Nanobody variants against a heptose bisphosphate phosphatase

The target is D,D-heptose 1,7-bisphosphate phosphatase from an Armatimonadota bacterium.

Target sequence: MKAAFLDRDGVINEDRDDYVKNIRELKIYPHAPEAIKCLNEAGYVVVVVSNQQGVAKGVLSEDDLRMIEKEITRRVEAAGGCIAAFYYCKHLASENCACRKPKPGMLFQAADDLGIDLTQSVMIGDTERDVQAGKSAGCRTVLLLTGKLTKEDVKTFACKPDDVASDLREATERLCAPDPAR

Starting nanobody, numbered sequentially rather than by an antibody scheme: QVQLQESGGGLVQPGGSLRLSCAASGFPLQFLVMGWVRQAPGEGREWVSAIGLGGDKTYYADSVKGRFTIARDNVKNTLYLLMDSLKSDDTAVYYCARTLYIITLDPVYALYWGQGTQVTVSS

A model of the two together, with the target as the first chain:
Amino acid sequence: MKAAFLDRDGVINEDRDDYVKNIRELKIYPHAPEAIKCLNEAGYVVVVVSNQQGVAKGVLSEDDLRMIEKEITRRVEAAGGCIAAFYYCKHLASENCACRKPKPGMLFQAADDLGIDLTQSVMIGDTERDVQAGKSAGCRTVLLLTGKLTKEDVKTFACKPDDVASDLREATERLCAPDPAR
Amino acid sequence: QVQLQESGGGLVQPGGSLRLSCAASGFPLQFLVMGWVRQAPGEGREWVSAIGLGGDKTYYADSVKGRFTIARDNVKNTLYLLMDSLKSDDTAVYYCARTLYIITLDPVYALYWGQGTQVTVSS
């Protein structure tokens, strides 16, 4: 079984410097639900993997996080797509846990729980941490330029992505196209 | 949107067996983390079992371990609960449910469930 691992902030919804704390602050990219549907149609199980240290900082509760997940899922299912599961690292960066990206712990946990073949899977994120987590897990990697990063910034990465796209829609068009022979 | 329809409930004597079915439509079941929830009269909802996408990760409440088996048929897009050695305490409405958390069996986090099927174990 192959998966598309998606970061949440900057991939599915707009990122915030002060964390997305509730549904009012959640701005799902208009293209994201359809893009997730396309991934499902191409045979990918979609799994969200996200660093959420705002929980440990007390900026949002676990219930707040679950309400955000329900809203994302509702929008995706309304478009005909599906997210199988959400994996979060809720630790502070200073705790040196195994799950916080750039470490691959959430990808490994999802693979064990869900029966995913990481070598046939892709990690899609908007930071170098996402690229590193994906490569460390043995996934193909796609970087999105939805934040402040430019193509020139990517040239300076120590850990280079396998592909770069402007957003999730462009990334999924390439992944969902039936064109390995082209 | 996924739609869920449970069936296979009924009246059974203690020690008996039933097979519950949940027909899913609107999306392939193989991409969904699914489970069974039950609610006895006057009580809250209780997770009974859950199954992962590959079918090799299964979870059971302690009260049903060794007696109930969850299974899925991706060709028929159907989830099953095989119930053996039924007890009067198993009397409840049984719902199949969509969840996002295979490890945490908490009824509060079921996204949705069907209309349910009544199981009555009479003694």

All structures and outcomes here are computed, so each verdict rests on a predicted interface and not on an experiment.

1. The first variant carries V33I/D56H. Binder Val33, in CDR1, grazes target Ala84 and Leu114, while Asp56, in CDR2, has no stable contact. The pair is predicted to boost binding, and the variant becomes the incumbent, the design on which further mutations are made. Ile33 rests against target Leu114, probably because its extra carbon reaches further. His56 finds no partner, although its contribution cannot be separated.

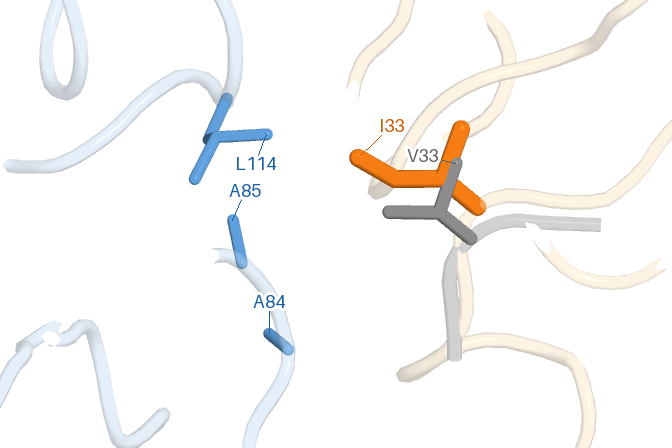
V33I is shown with the old side chain in gray, the new one in orange, and target Ala84, Ala85 and Leu114 in blue. Each close-up shows one of several predicted models, with close polar atoms joined by dashes; the text goes by what most predictions agree on, which may be fewer bonds.

2. L53K/Y112H changes binder Leu53, which lies against target Met1, Val45 and Leu114, and CDR3 Tyr112, which hydrogen-bonds to target Glu77. This is a far poorer predicted binder, and the incumbent stays. The variant cannot be placed reliably on the target. Putting a charged lysine into a hydrophobic patch is a plausible cause, and the Glu77 bond may suffer too.

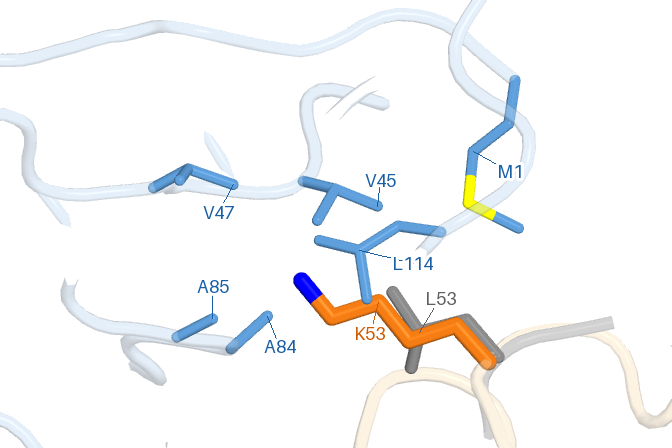
L53K is overlaid on the earlier design's pose beside target Met1, Val45 and Leu114.

3. In I33L/R98Y, binder Ile33 starts against target Leu114, and CDR3 Arg98 forms a salt bridge with target Glu77 and a hydrogen bond to the Ile83 backbone. The mutations are predicted to be very harmful and are dropped. No dependable binding arrangement emerges. Tyrosine cannot supply arginine's charge pairing, which likely matters more than the change of shape at position 33.

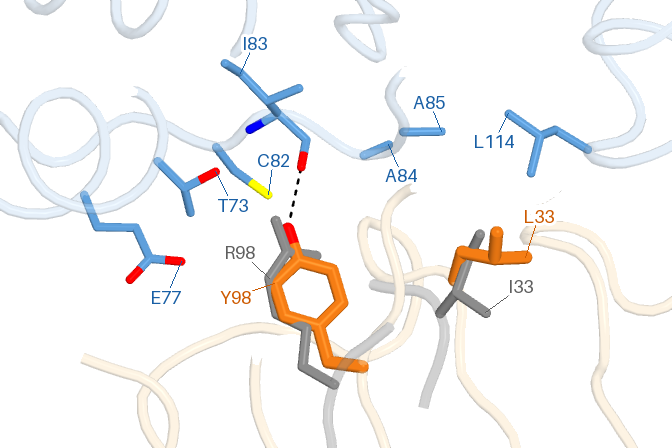
R98Y and I33L appear with target Glu77, Ile83 and Leu114.

4. L32D/L53Y/L111V replaces three binder leucines: Leu32 brushes target Cys82, Leu53 occupies the patch around target Val45, and Leu111 lies along target Lys70. Predicted binding diminishes sharply, so all three leucines stay. The modelled complex is too uncertain to interpret. Tyrosine may be too bulky or polar for the patch, but either other mutation could contribute.

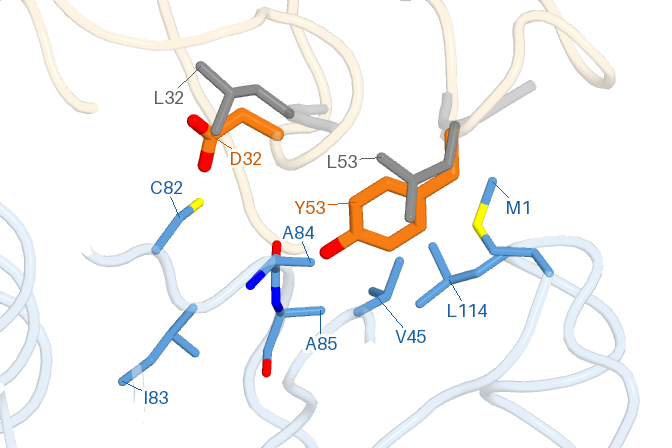
L53Y and L32D are overlaid on the earlier design's pose with target Met1, Val45, Cys82 and Leu114.

5. K57L/Y109R alters CDR2 and CDR3. Binder Lys57 contacts target Asp112 and Asp113, holding Asp112 by a salt bridge and a hydrogen bond to its backbone; binder Tyr109 leans on target Arg66. The variant is a much poorer predicted binder and is discarded. Its position is unresolved, but leucine cannot form the salt bridge, and the new arginine may repel target Arg66.

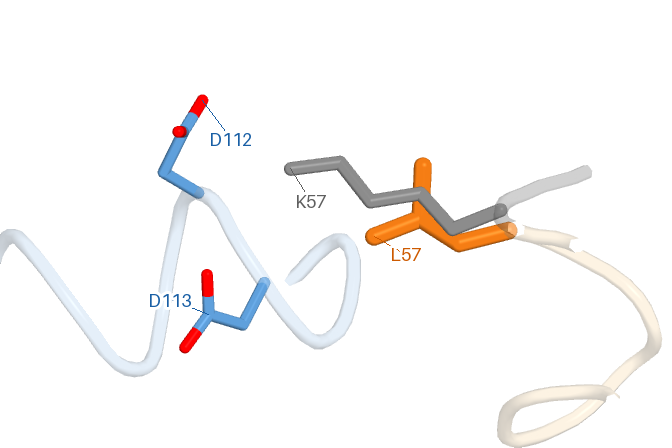
K57L is drawn beside target Asp112 and Asp113.

6. L100K/Y109K puts lysines in place of CDR3 Leu100, which touches target Ala85 and Phe86, and Tyr109, which meets target Arg66. The pair is predicted to diminish binding greatly and is not kept. No reliable complex results. Both sites probably favor uncharged surface over a positive charge that is costly to remove from water.

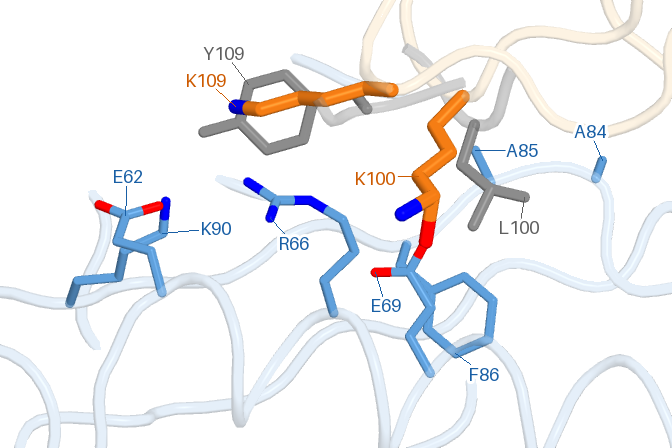
L100K and Y109K are shown with target Arg66, Glu69, Ala85 and Phe86.

7. L53Y/K57Y/Y109D changes the binder residues facing the target's Val45 patch, Asp112 and Arg66, respectively. The combination is predicted to be severely harmful, leaving the incumbent in place. Its contacts cannot be assigned with confidence. Aspartate could in principle pair with target Arg66, but any such benefit appears insufficient when Leu53, the Lys57 salt bridge and the ring at 109 all go.

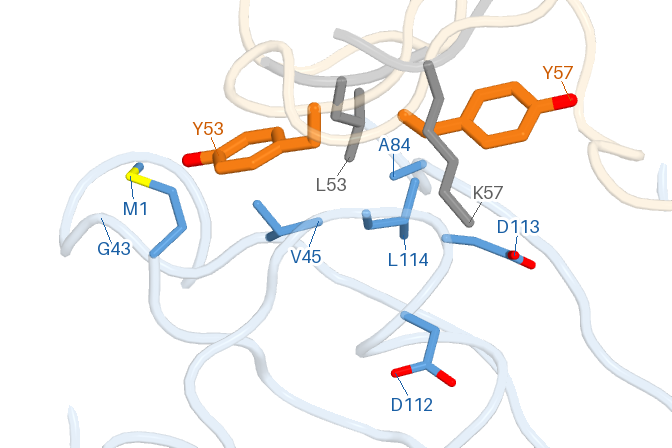
L53Y and K57Y appear with target Met1, Val45, Asp112, Asp113 and Leu114.

8. I103P/V108D/L111D lies within CDR3, where Ile103 contacts target Asp113, Val108 has no regular partner and Leu111 meets target Lys70. The result is a poorer predicted binder and is set aside. Pro103 only skims target Tyr87 and Asp113, and Asp111 makes little contact with target Lys70 despite the opposite charge. Binder Leu100 gains a backbone hydrogen bond with target Phe86, but hydrogen bonds from binder Lys57 to target Asp112 and binder Tyr101 to target Glu69 disappear. These losses and the looser packing probably outweigh the gain.

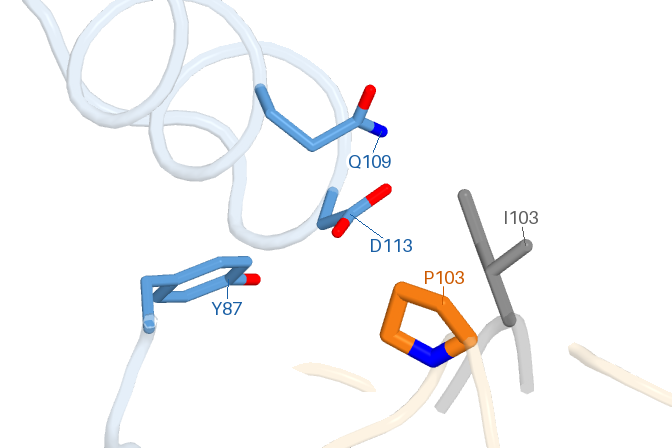
I103P is drawn with target Tyr87, Gln109 and Asp113.

9. I103L/V108P/A110F changes binder Ile103, next to target Asp113, and two CDR3 residues without lasting contacts. It is predicted to be harmless but no help, and the incumbent stands. Leu103 shifts to target Tyr87 and Gln109, Pro108 grazes target Arg66 and Lys70, and Phe110 stays unengaged. Binder Leu100 again bonds to the target Phe86 backbone and Tyr101 settles against target Glu69, but Lys57 loses its bond to the target Asp112 backbone, so the changes may cancel.

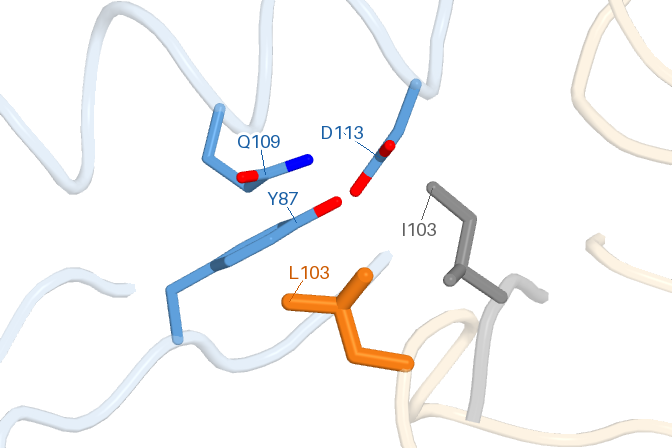
I103L is shown near target Tyr87, Gln109 and Asp113.

10. G52T/I102P replaces CDR2 Gly52, which has no consistent contact, and CDR3 Ile102, which brushes target Asp113. The pair is predicted to be helpful and joins the incumbent. Thr52 hydrogen-bonds to the target Asp113 backbone and touches Leu114, while Pro102 sits against target Tyr87 and Asp113. Either could explain the gain. The backbone bond from binder Leu100 to target Phe86 also forms, although variants 8 and 9 had it without improving.

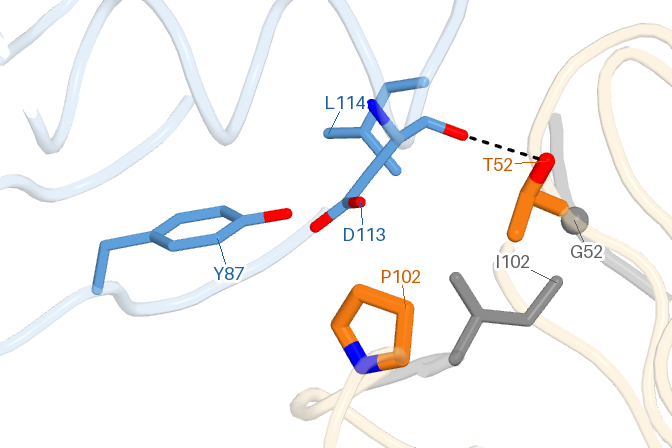
I102P and G52T appear with target Tyr87, Asp113 and Leu114.

11. L53D/Y59P changes binder Leu53, now nestled among target Met1, Val45, Ala84 and Leu114, and Tyr59, in slight contact with target Asp113. Predicted binding diminishes steeply, and neither mutation is retained. Asp53 hardly engages the patch and Pro59 has no stable partner. Binder Thr52 loses its hydrogen bond, although Lys57 gains a salt bridge to target Asp113 and Phe27 reaches target Gly81. The patch probably disfavors charge of either sign, and proline may also distort CDR2.

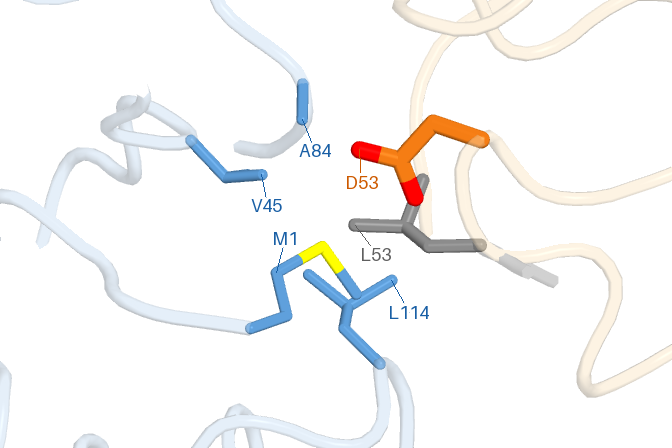
L53D is drawn among target Met1, Val45, Ala84 and Leu114.

12. I33M/Y101V replaces binder Ile33, against target Leu114, and Tyr101, which lies on target Glu69 and hydrogen-bonds to it. This poorer predicted binder is not carried forward. Met33 preserves the Leu114 contact, whereas Val101 only skims target Glu69 and Phe86. Valine's short reach and lack of a hydrogen-bonding group are the likelier cause.

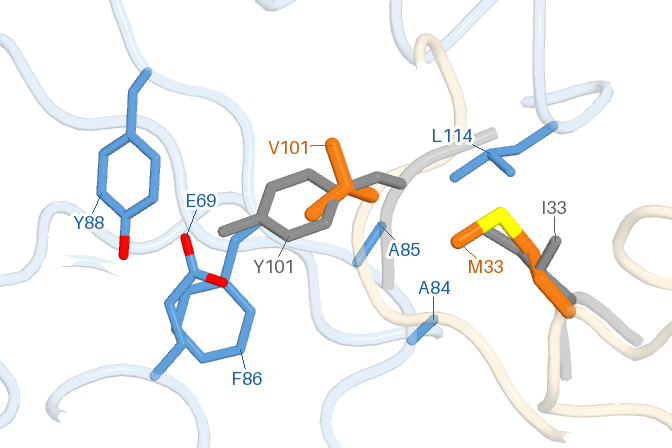
Y101V and I33M are shown with target Glu69, Phe86 and Leu114.

13. R98E/A110L reverses the charge of binder Arg98, the partner of target Glu77 and Ile83, and enlarges Ala110, which just reaches target Lys70. The pair is predicted to be very harmful and is rejected. No trustworthy placement is found, consistent with a salt bridge giving way to repulsion between binder Glu98 and target Glu77, though Leu110 may share the blame.

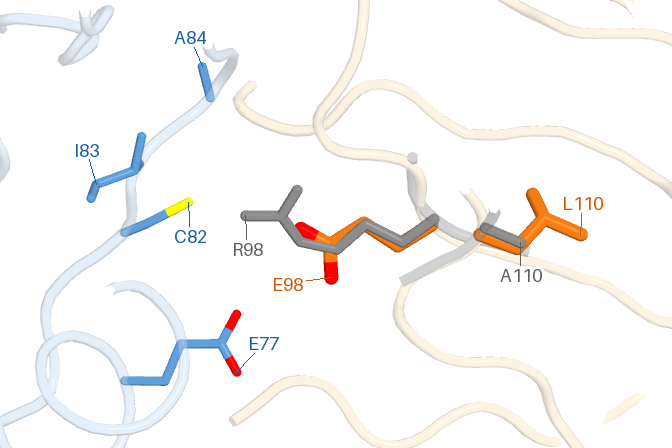
R98E and A110L appear with target Glu77, Cys82 and Ile83.

14. Y101H/Y109W exchanges two binder tyrosines for other rings; Tyr101 hydrogen-bonds to target Glu69, and Tyr109 lies against target Arg66. The variant is a better predicted binder and becomes the incumbent. His101 keeps the Glu69 bond, adds one to the target Phe86 backbone, and contacts Phe86 and Tyr88. Trp109 spreads across target Leu65, Arg66, Glu69 and Tyr88. Histidine's two ring nitrogens and tryptophan's broader face plausibly both help.

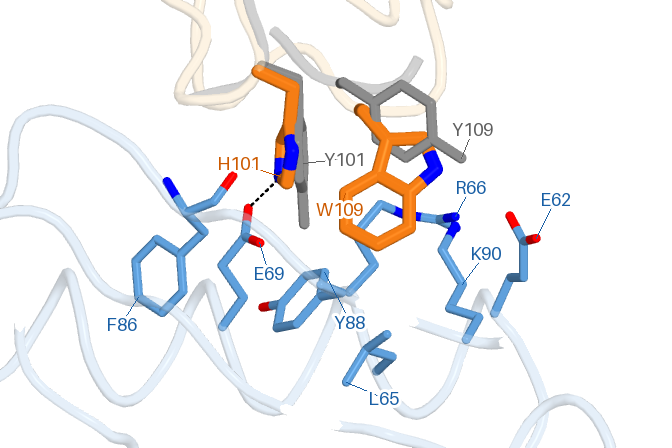
Y101H and Y109W are drawn with target Leu65, Arg66, Glu69, Phe86 and Tyr88.

15. R98S/Y112I changes two binder residues near target Glu77: Arg98, which bonds to it and to target Ile83, and Tyr112, now in only marginal contact. The mutations are predicted to diminish binding greatly, and the incumbent holds. Neither new residue engages the target steadily. Binder Thr52 also loses its hold on target Asp113 and Leu114, and His101 its bond to target Phe86, suggesting that Arg98 helps seat the wider interface.

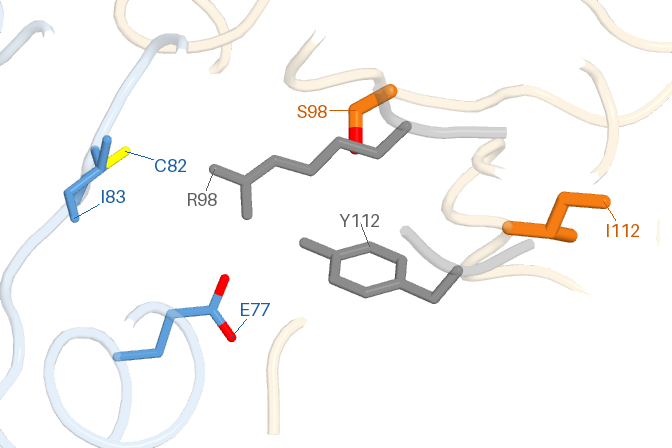
R98S and Y112I are shown with target Glu77, Cys82 and Ile83.

16. I103L/P107V alters binder Ile103, which contacts target Gln109 and Asp113, and Pro107, which has no persistent contact. Predicted binding is essentially unchanged, and the mutations are not adopted. Leu103 keeps the same partners and Val107 gains none. As in variant 9, position 103 appears to accept leucine about as well as isoleucine.

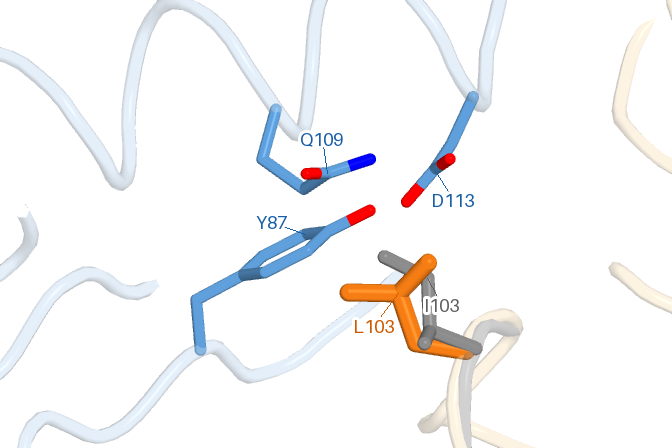
I103L appears beside target Tyr87, Gln109 and Asp113.

17. F27Y/G54R/P102M spans all three CDRs. Binder Phe27 touches target Cys82, Gly54 has no stable partner, and Pro102 contacts target Tyr87 and Asp113. The set is predicted to boost binding and is carried forward. Tyr27 stays on target Cys82, Arg54 reaches target Met1, and Met102 retains only Asp113. The added Met1 contact may help, but the contacts do not clearly explain the gain.

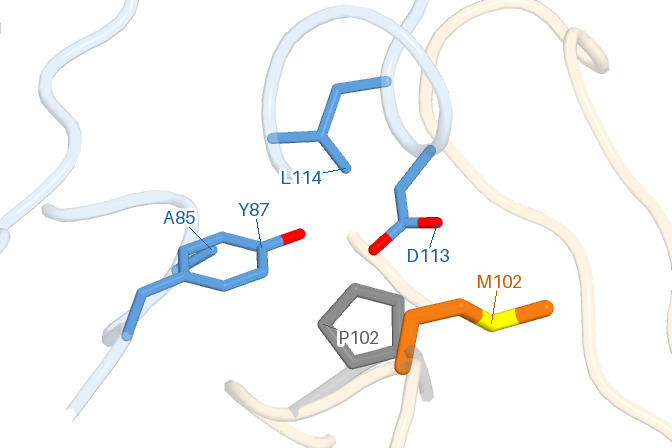
P102M is drawn with target Ala85, Tyr87, Asp113 and Leu114.

18. Y27F/I33V restores two starting residues in CDR1, where Tyr27 meets target Cys82 and Ile33 meets target Leu114. The variant is a far poorer predicted binder, so the incumbent remains. Phe27 loses steady contact and Val33 only grazes target Leu114. Binder Thr52 releases target Leu114 and the Asp113 backbone, while Leu111 moves from target Thr73 to Lys70. Removing just a hydroxyl and a methyl group seems to unsettle the broader fit, though the two effects cannot be separated.

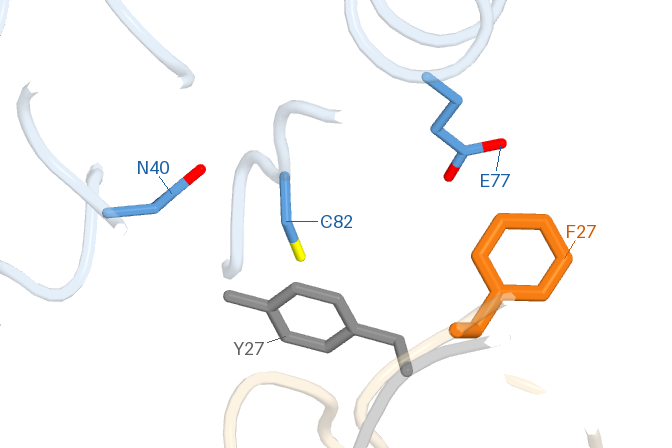
Y27F is shown with target Asn40, Glu77 and Cys82.

The best design overall is variant 17, which carries F27Y/V33I/G52T/G54R/D56H/Y101H/I102M/Y109W relative to the start. It is a far better predicted binder than the starting nanobody, and its interface is modelled with confidence. Binder His56, initially unengaged, now hydrogen-bonds to the target Asp112 backbone and touches target Leu114 and Gly115.

Final sequence: QVQLQESGGGLVQPGGSLRLSCAASGYPLQFLIMGWVRQAPGEGREWVSAITLRGHKTYYADSVKGRFTIARDNVKNTLYLLMDSLKSDDTAVYYCARTLHMITLDPVWALYWGQGTQVTVSS

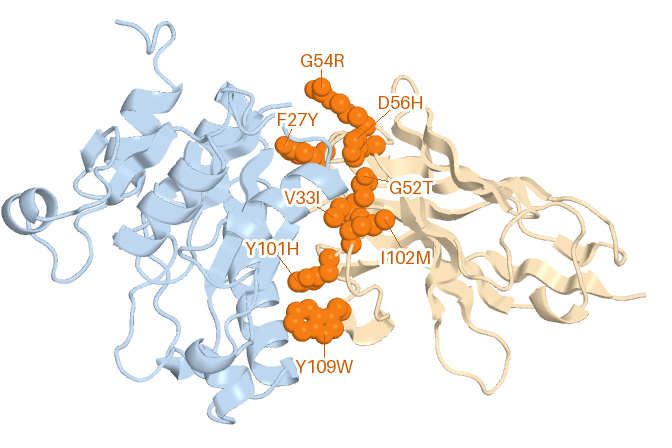
The final complex is shown with the target in pale blue, the binder in pale orange and the side chains that differ from the start as orange spheres.

The predictions favor a binder that covers the target's hydrophobic patch of Met1, Val45, Ala84 and Leu114 with aliphatic side chains, namely leucine at 53 and isoleucine at 33. They also favor positive residues opposite the target's acids, with binder Arg98 at target Glu77 and binder Lys57 at target Asp112 and Asp113. Nearby, binder Thr52 and His56 supply hydrogen bonds to the target backbone, and Tyr27 covers target Cys82. In CDR3, the preferred set is a hydrophobic Leu100 whose backbone pairs with target Phe86, a hydrogen-bonding ring at 101 facing target Glu69, and a broad aromatic at 109 over target Arg66 and Tyr88. Binder positions 102 and 107 look more tolerant, and 103 accepts isoleucine or leucine.

The predictions disfavor charge at binder positions 53, 100 and 109, tyrosine at 53, valine at 33 or 101, and the tested replacements of Arg98 and Lys57. Because every variant combines mutations, each of these single-position preferences is an inference, best supported at 53 and 98, where several different replacements all accompany large predicted losses.